Mutational analysis of a minibinder against phosphotransacetylase

The target is a protein from Actinomycetota annotated as a phosphotransacetylase, and the sequence used may represent a single domain of it.

Target sequence: MTIAATCPRCLGPLRPPDLWSSQYRCDEHGEVSPYRTAVSSREQSLHALATSSTVPVWLPEPMPVHWYVSGVGWAGDDRTGPRATALALAGPSPLGGPAEMILVAEEPGVGLGARLAGIAGPDPEALPGVPEAKVEAAGHPTAMWPLVVPPDRAAFVGEARGVWLWLVLWPADAALILLEHLVLRDVRDAPEIGERSFFGAVSEHLTVGPPAVR

The binding site combines a strand, a short leucine-rich helix and neighbouring loops. The binder is a helical miniprotein of 68 residues.

Starting binder sequence: MAKRELLYEIDDPIFIRFLRRLKRILKRKYGVDPDGKLSREQVRRVLRRLFGDDMSEKVQFILDFLTS

Predicted structure:
């Protein structure tokens, strides 16, 4: 049950490789890694994604209380495997009401994290200022820099295992969950946690693109 | 022993900056009492959702900081 690949930067349609180009192409963004999503582990298990991925597949373990996996995304082609992975989570906000979180591991240049954060991409611009949060990634305290993003979300970026680590939360005040010790395990290190079943509601953030230009 | 360390120490500059960000978020969401400070009862309710009945020194520091 796979959806046709789209641009990680805008979700637009892609021109597939041909005799003159080995890369997928987006009319707006040129050569891109094709992006796909799944909302159930039957469509794409975390274990299988991790086995082929060149970047981490970040999963909170332990999962925050009452939070669950609501979907997964990745960008990459069959030759290289995923160059970016995204894990979508949903649960209660510390302030009440529903909240969502997306964890992204990605090589520079992919642009998936920037799209989810709502900023120009493909990579974070120079980060003026100082880190304002931490997570634990693969056993290491990891400093996270806040980004200036649209007001409906909060976004942080850091570096873990040599690639970008993005953390995006909706609504913005769900960022309070980071008062808890958020522990991220890389499914590549621990195949057994990648056997986690999930069958979530569609996470709109994984599959809804930027508004069209008026 | 590294796994047993708290992610934040009370005097960690990153933690203090995070608490300042959260104070601004909470003031915007809940408003302030006449003295310009967050309601202690309101913040206690939020922290209980996160930490349950834990009233450790760290949780008390967070409560005091956010309501200062």
């Amino acid at each position: 049950m796979t959806i046709a690949a789209t641009c990680p930067r805008c979700l637009g349609p892609l021109r597939p490789p041909d005799l003159w180009s080995s890369q997928y192409r987006c009319d707006e963004h040129g050569e891109v890694s094709p992006y796909r999503t799944a909302v159930s582990s039957r469509e794409q298990s975390l274990h299988a994604l991790a086995t082929s991925s060149t970047v981490p597949v970040w999963l909170p373990e332990p999962m925050p209380v009452h939070w669950y996996v609501s979907g997964v995304g990745w960008a990459g082609d069959d030759r290289t495997g995923p160059r970016a992975t995204a894990l979508a989570l949903a649960g209660p906000s510390p302030l009440g009401g529903p909240a969502e979180m997306i964890l992204v591991a990605e090589e520079p240049g992919v642009g998936l994290g920037a799209r989810l954060a709502g900023i120009a991409g493909p990579d974070p611009e120079a980060l003026p200022g100082v880190p304002e949060a931490k997570v634990e990634a693969a056993g290491h305290p990891t400093a996270m820099w806040p980004l200036v993003v649209p007001p409906d979300r909060a976004a942080f970026v850091g570096e873990a295992r040599g690639v970008w680590l993005w953390l995006v939360l909706w609504p913005a005040d769900a960022a309070l969950i980071l008062l808890e010790h958020l522990v991220l395990r890389d499914v590549r290190d621990a195949p057994e946690i990648g056997e986690r079943s999930f069958f979530g509601a569609v996470s709109e953030h994984l599959t809804v693109g930027p508004p069209a230009v008026r | 022993m590294a796994k047993r360390e708290l992610l934040y120490e009370i005097d960690d500059p990153i933690f203090i900056r995070f608490l300042r960000r959260l104070k601004r978020i909470l003031k915007r969401k809940y408003g302030v009492d006449p003295d310009g400070k967050l309601s202690r009862e309101q913040v206690r309710r939020v922290l209980r959702r996160l930490f349950g009945d834990d009233m450790s020194e760290k949780v008390q520091f967070i409560l005091d900081f956010l309501t200062s």

On the target, L176, L178 and L179 of the helix form a hydrophobic surface with loop residues P94 and L95, flanked by charged E132, K134, D173 and E180. Initially, the binder's N-terminal loop lies against the strand around target K134, helix 1 spans the site, and helix 2 reaches target P94, L95 and L179.

Each step applies script-chosen mutations to the current lead, the best design so far. All structures and outcomes are computational predictions, and none has been confirmed by experiment.

1. I14W+I62L is predicted to be severely damaging. In the starting design, binder I14 in helix 1 rests against target P131 to K134, while I62 in helix 3 only grazes target L179. The variant cannot be placed reliably. Tryptophan may be too bulky to lie against the strand, although its effect is not isolated.

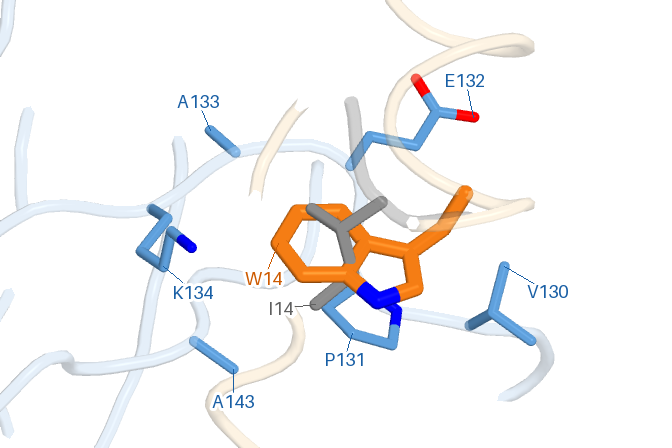
Binder mutation I14W beside target V130 to K134 and A143, with the old side chain in gray, the new one in orange and target residues in blue. These views use one predicted model apiece and draw its polar contacts as dashes; some don't hold up in repeat predictions, and the text doesn't count them.

2. With L6I+L7G, predicted binding is improved, and the variant becomes the current lead. Binder L7 had packed against target K134, V135, P141 and H181; G7 instead forms a backbone-to-backbone hydrogen bond with target L179. Binder E5 pairs similarly with target H181, binder R4 reaches target V65 and E180, and I6 makes only marginal contact. Glycine's flexibility plausibly lets the loop align with the target's main chain, though I6 may contribute.

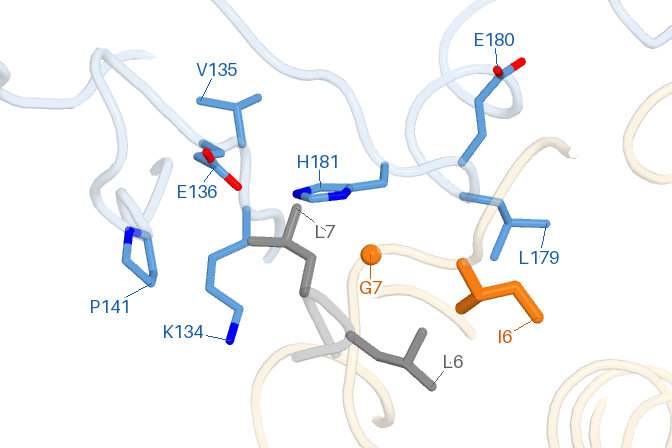
Binder mutations L6I+L7G near target K134 to E136, P141 and L179 to H181.

3. Y8D+R49L makes binding less likely, by the model. Binder Y8 had packed against target A133, K134 and L179 and hydrogen-bonded to the backbone of K134 and L178, whereas aspartate holds no stable contact. In helix 2, L49 touches target P94 but lacks arginine's hydrogen bonds to the P94 and L95 backbone. Binder R4 also disengages, so several losses could share responsibility.

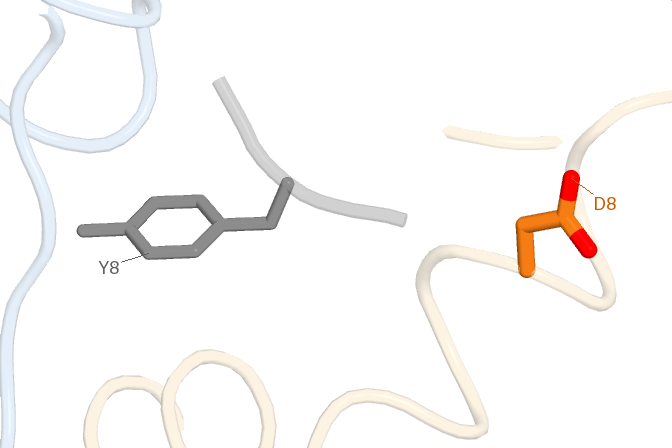
Binder mutation Y8D, with the earlier binder superimposed on the new pose.

4. Computed binding goes down sharply with L22I+R49E. In the lead, binder L22 contacts target L176 and L179, and R49 donates hydrogen bonds to the target backbone at P94 and L95. No dependable complex emerges for the variant. Glutamate cannot donate those bonds and would face carbonyl oxygens with a negative charge, a possible cause that this pair alone cannot establish.

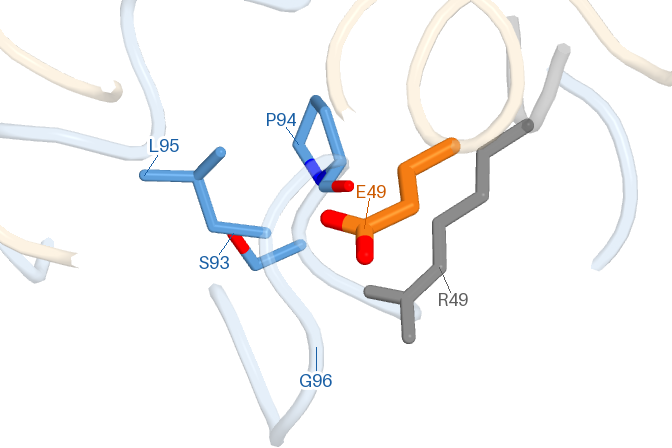
Binder mutation R49E, superimposed on the earlier pose beside target S93 to G96.

5. The modelled interaction gets much weaker with I6T+F51T. Binder F51 in helix 2 had covered target L179 and E180, but the smaller threonine scarcely reaches E180. Although T6 now packs against target L179, binder G7 and Y8 lose their hydrogen bonds to target L179 and L178, respectively. Reduced hydrophobic cover and a displaced loop may both matter.

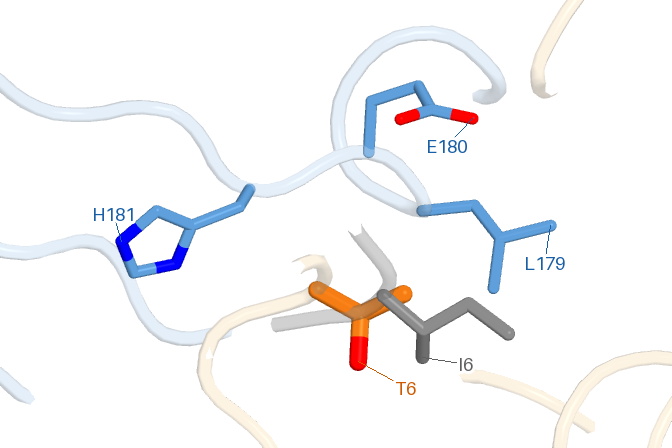
Binder mutation I6T next to target L179, E180 and H181.

6. For D12E+L26Q, predicted binding is greatly reduced. Binder D12 had formed a salt bridge with target K134, and L26 had sat against target L95 and L176. The variant's position is uncertain, so its contacts are unknown. Glutamate preserves the charge, while glutamine brings a polar amide to two leucines, making L26Q the likelier cause on chemical grounds.

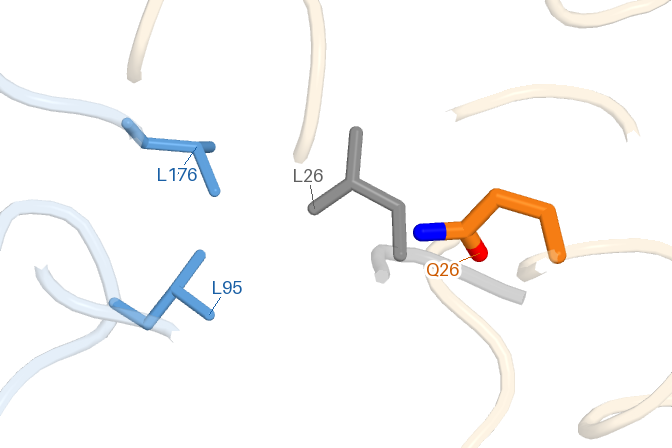
Binder mutation L26Q, overlaid on the earlier pose with target L95 and L176.

7. I6H+K29M is predicted to be damaging. Binder H6 gains hydrogen bonds to target E136 and H181, and helix 1 adds packing against target P146, F156 and A175. However, M29 retains contact with target L95 and D173 without lysine's salt bridge to D173, and binder R4 loses its bridge to target E180. The lost charge pairs may outweigh the new contacts.

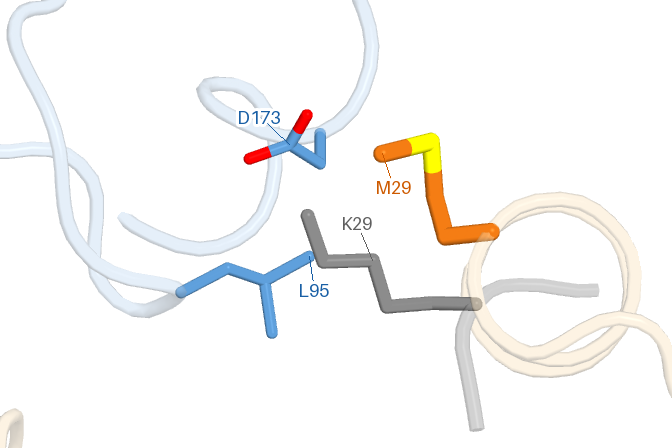
Binder mutation K29M beside target L95 and D173.

8. The I14H+L22W variant is far less likely to bind, by the model. Binder H14 touches only target P131, where isoleucine had extended along to K134. W22 keeps target L176 but exchanges L179 for D173 and A175, while binder F18 leaves target E132 and A133 and meets L176. Together these changes suggest that helix 1 shifts away from the strand.

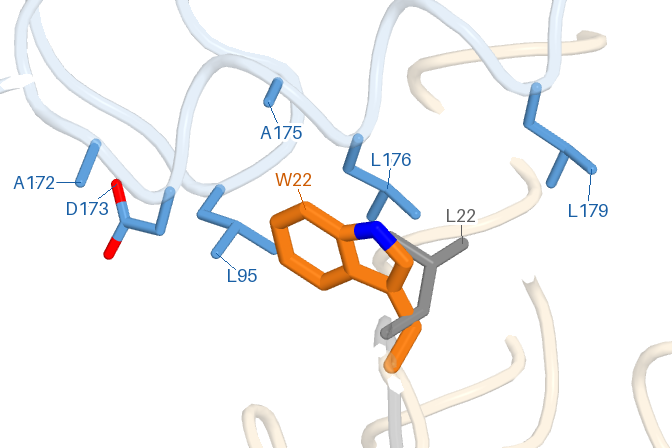
Binder mutation L22W among target L95, D173, A175, L176 and L179.

9. I14H+F18N sends computed binding steeply down. In the lead, binder I14 lies along the strand and F18 links target E132 and A133 with L178 and L179. The model finds no convincing arrangement for the variant. Two polar replacements probably strip this face of helix 1 of the surface needed to cover the target's nonpolar atoms.

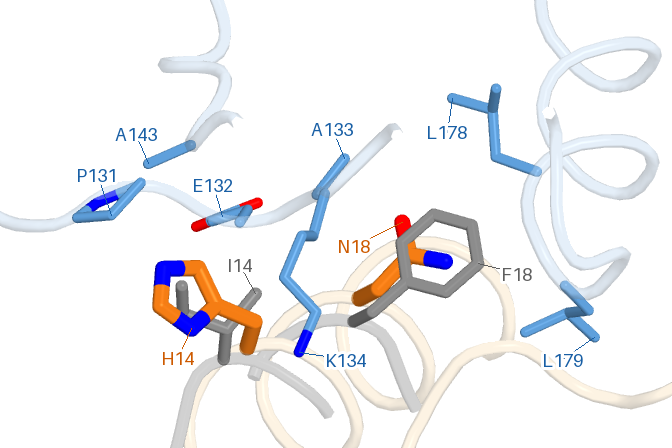
Binder mutations I14H+F18N with target P131 to K134, A143, L178 and L179.

10. L19D+L50V is predicted to be highly damaging. Binder L19 had only brushed target L179, while L50 had packed against target P94 and L179; the variant has no reliable placement. Aspartate at a largely noncontacting position might disturb the binder's own core, and valine shortens the reach of helix 2, but the contacts cannot distinguish these explanations.

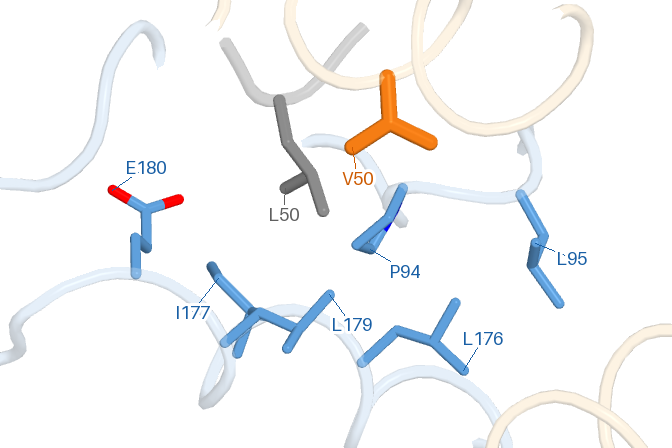
Binder mutation L50V, placed on the earlier pose near target P94, L95, L176, L179 and E180.

11. With Y8L+R17M, the modelled interaction gets weaker. Binder L8 touches only target K134 and lacks tyrosine's hydrogen bonds to the target backbone. M17 preserves packing against target V130 and E132 but loses arginine's bond to the P131 backbone. Both replacements remove side-chain hydrogen-bond donors, and either could contribute to the decline.

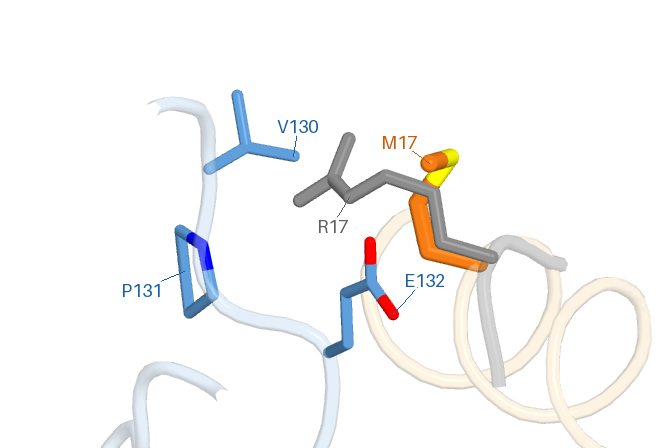
Binder mutation R17M alongside target V130, P131 and E132.

12. L22I+V46I is predicted to be advantageous, and both mutations enter the current lead. Binder I22 keeps target L176 but loses L179, I46 contacts target L95 as valine did, and binder R4 gains a hydrogen bond to the backbone of target M63. The larger I46 may fit L95 more closely, though the contacts explain little of the gain. The acceptance of I22 here points toward R49E as the problem in step 4.

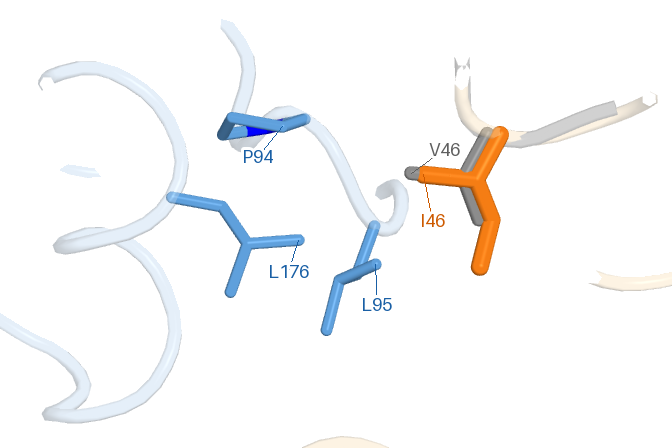
Binder mutation V46I near target P94, L95 and L176.

13. Predicted binding is strongly reduced by E5R+F18N. Binder E5 had bonded to target H181 through its backbone, which arginine could in principle also do, whereas F18 had spanned the target's strand and helix with its ring. As in step 9, no trustworthy complex results. The shared F18N suggests that a small polar residue suits target L178 and L179 poorly, although it is never tested alone.

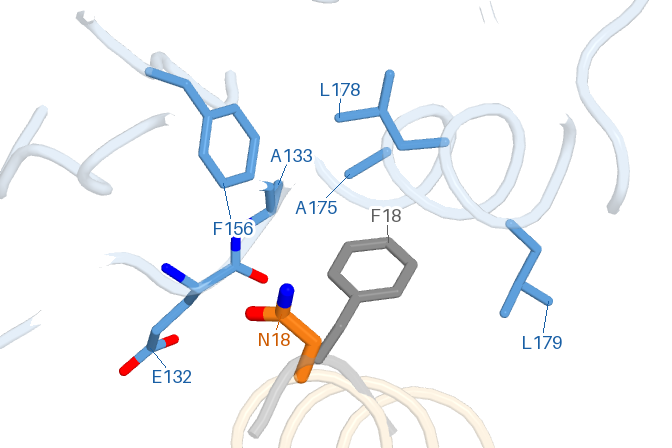
Binder mutation F18N, superimposed on the earlier pose with target E132, A133, F156, A175, L178 and L179.

14. R4H+Y8A leaves predicted binding essentially unchanged, and the lead is retained. Binder R4 had engaged target M63, V65 and E180, and Y8 had engaged target A133, K134, L178 and L179; neither replacement holds a stable contact, and the binder E5 bond is lost too. New contacts from binder I14, R49 and L50 to target A143, L95 and I177, respectively, may compensate. Y8 thus appears dispensable here, so steps 3 and 11 may reflect the particular replacements or their partner mutations.

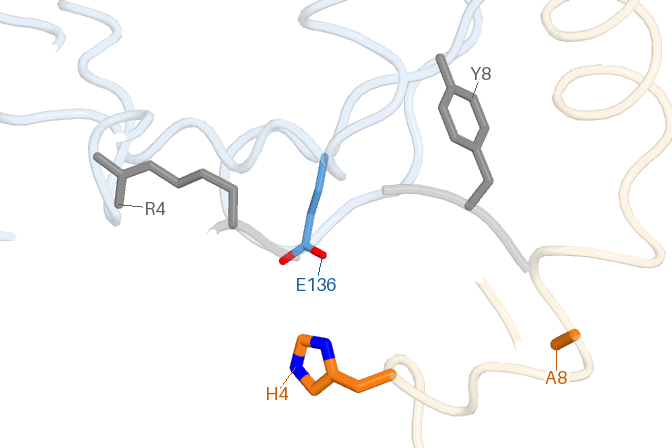
Binder mutations R4H+Y8A near target E136, with the earlier binder overlaid on the new pose.

15. Computed binding goes up with F18L+L50Q, which becomes the current lead. Binder L18 gives up target E132 and A133 but keeps L178 and L179, and binder F15 and I22 now pack against L179. Q50 retains leucine's contacts with target P94 and E180 while adding hydrogen bonds to E180 and the L176 backbone. Leucine seems sufficient for the hydrophobic patch and glutamine suited to its polar edge, though their contributions are not separated.

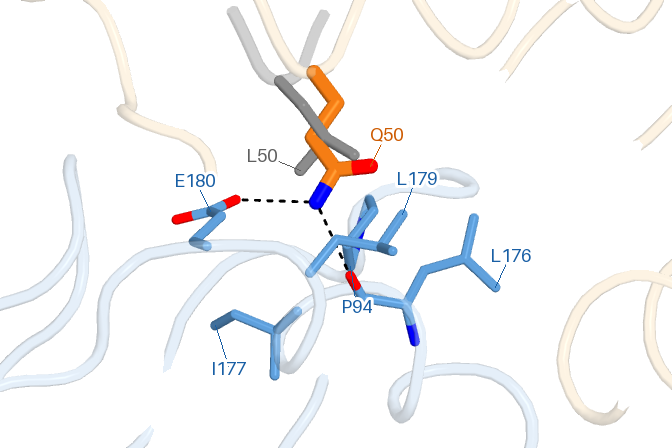
Binder mutation L50Q among target P94, L176, I177, L179 and E180.

The best design overall is the lead from step 15, which carries L6I+L7G+F18L+L22I+V46I+L50Q. Its interface is modelled with confidence, and its predicted binding is greatly improved over the start.

Final binder sequence: MAKREIGYEIDDPIFIRLLRRIKRILKRKYGVDPDGKLSREQVRRILRRQFGDDMSEKVQFILDFLTS

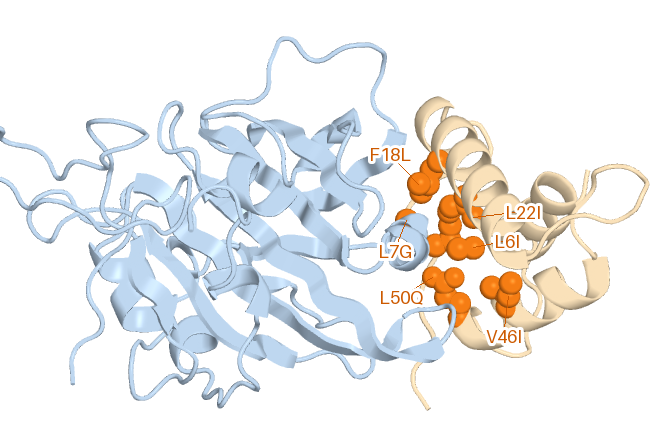
The final complex, with the target in pale blue, the binder in pale orange and side chains that differ from the start as orange spheres.

The predictions favor a binder with a hydrophobic centre of mostly medium-sized side chains: I14 along target P131 to K134, L18 and I22 over target L176, L178 and L179, and L26 and I46 against target L95. Aromatic binder residues F15 and F51 complete the cover of target L179. Around this centre, the favored design pairs binder D12, R21 and K29 with target K134, E132 and D173, respectively, and offers hydrogen-bond donors at binder R17 and Q50 to the target backbone. Its N-terminal loop, containing G7, bonds through its main chain to target L179 and H181, while the R4 and Y8 side chains appear replaceable.

The predictions disfavor tryptophan or histidine at binder position 14, tryptophan at 22, polar residues at 18, 19, 26 and 51, and removal of the positive side chains at 17, 29 and 49. Because every step combines two mutations, each of these positional preferences remains an inference.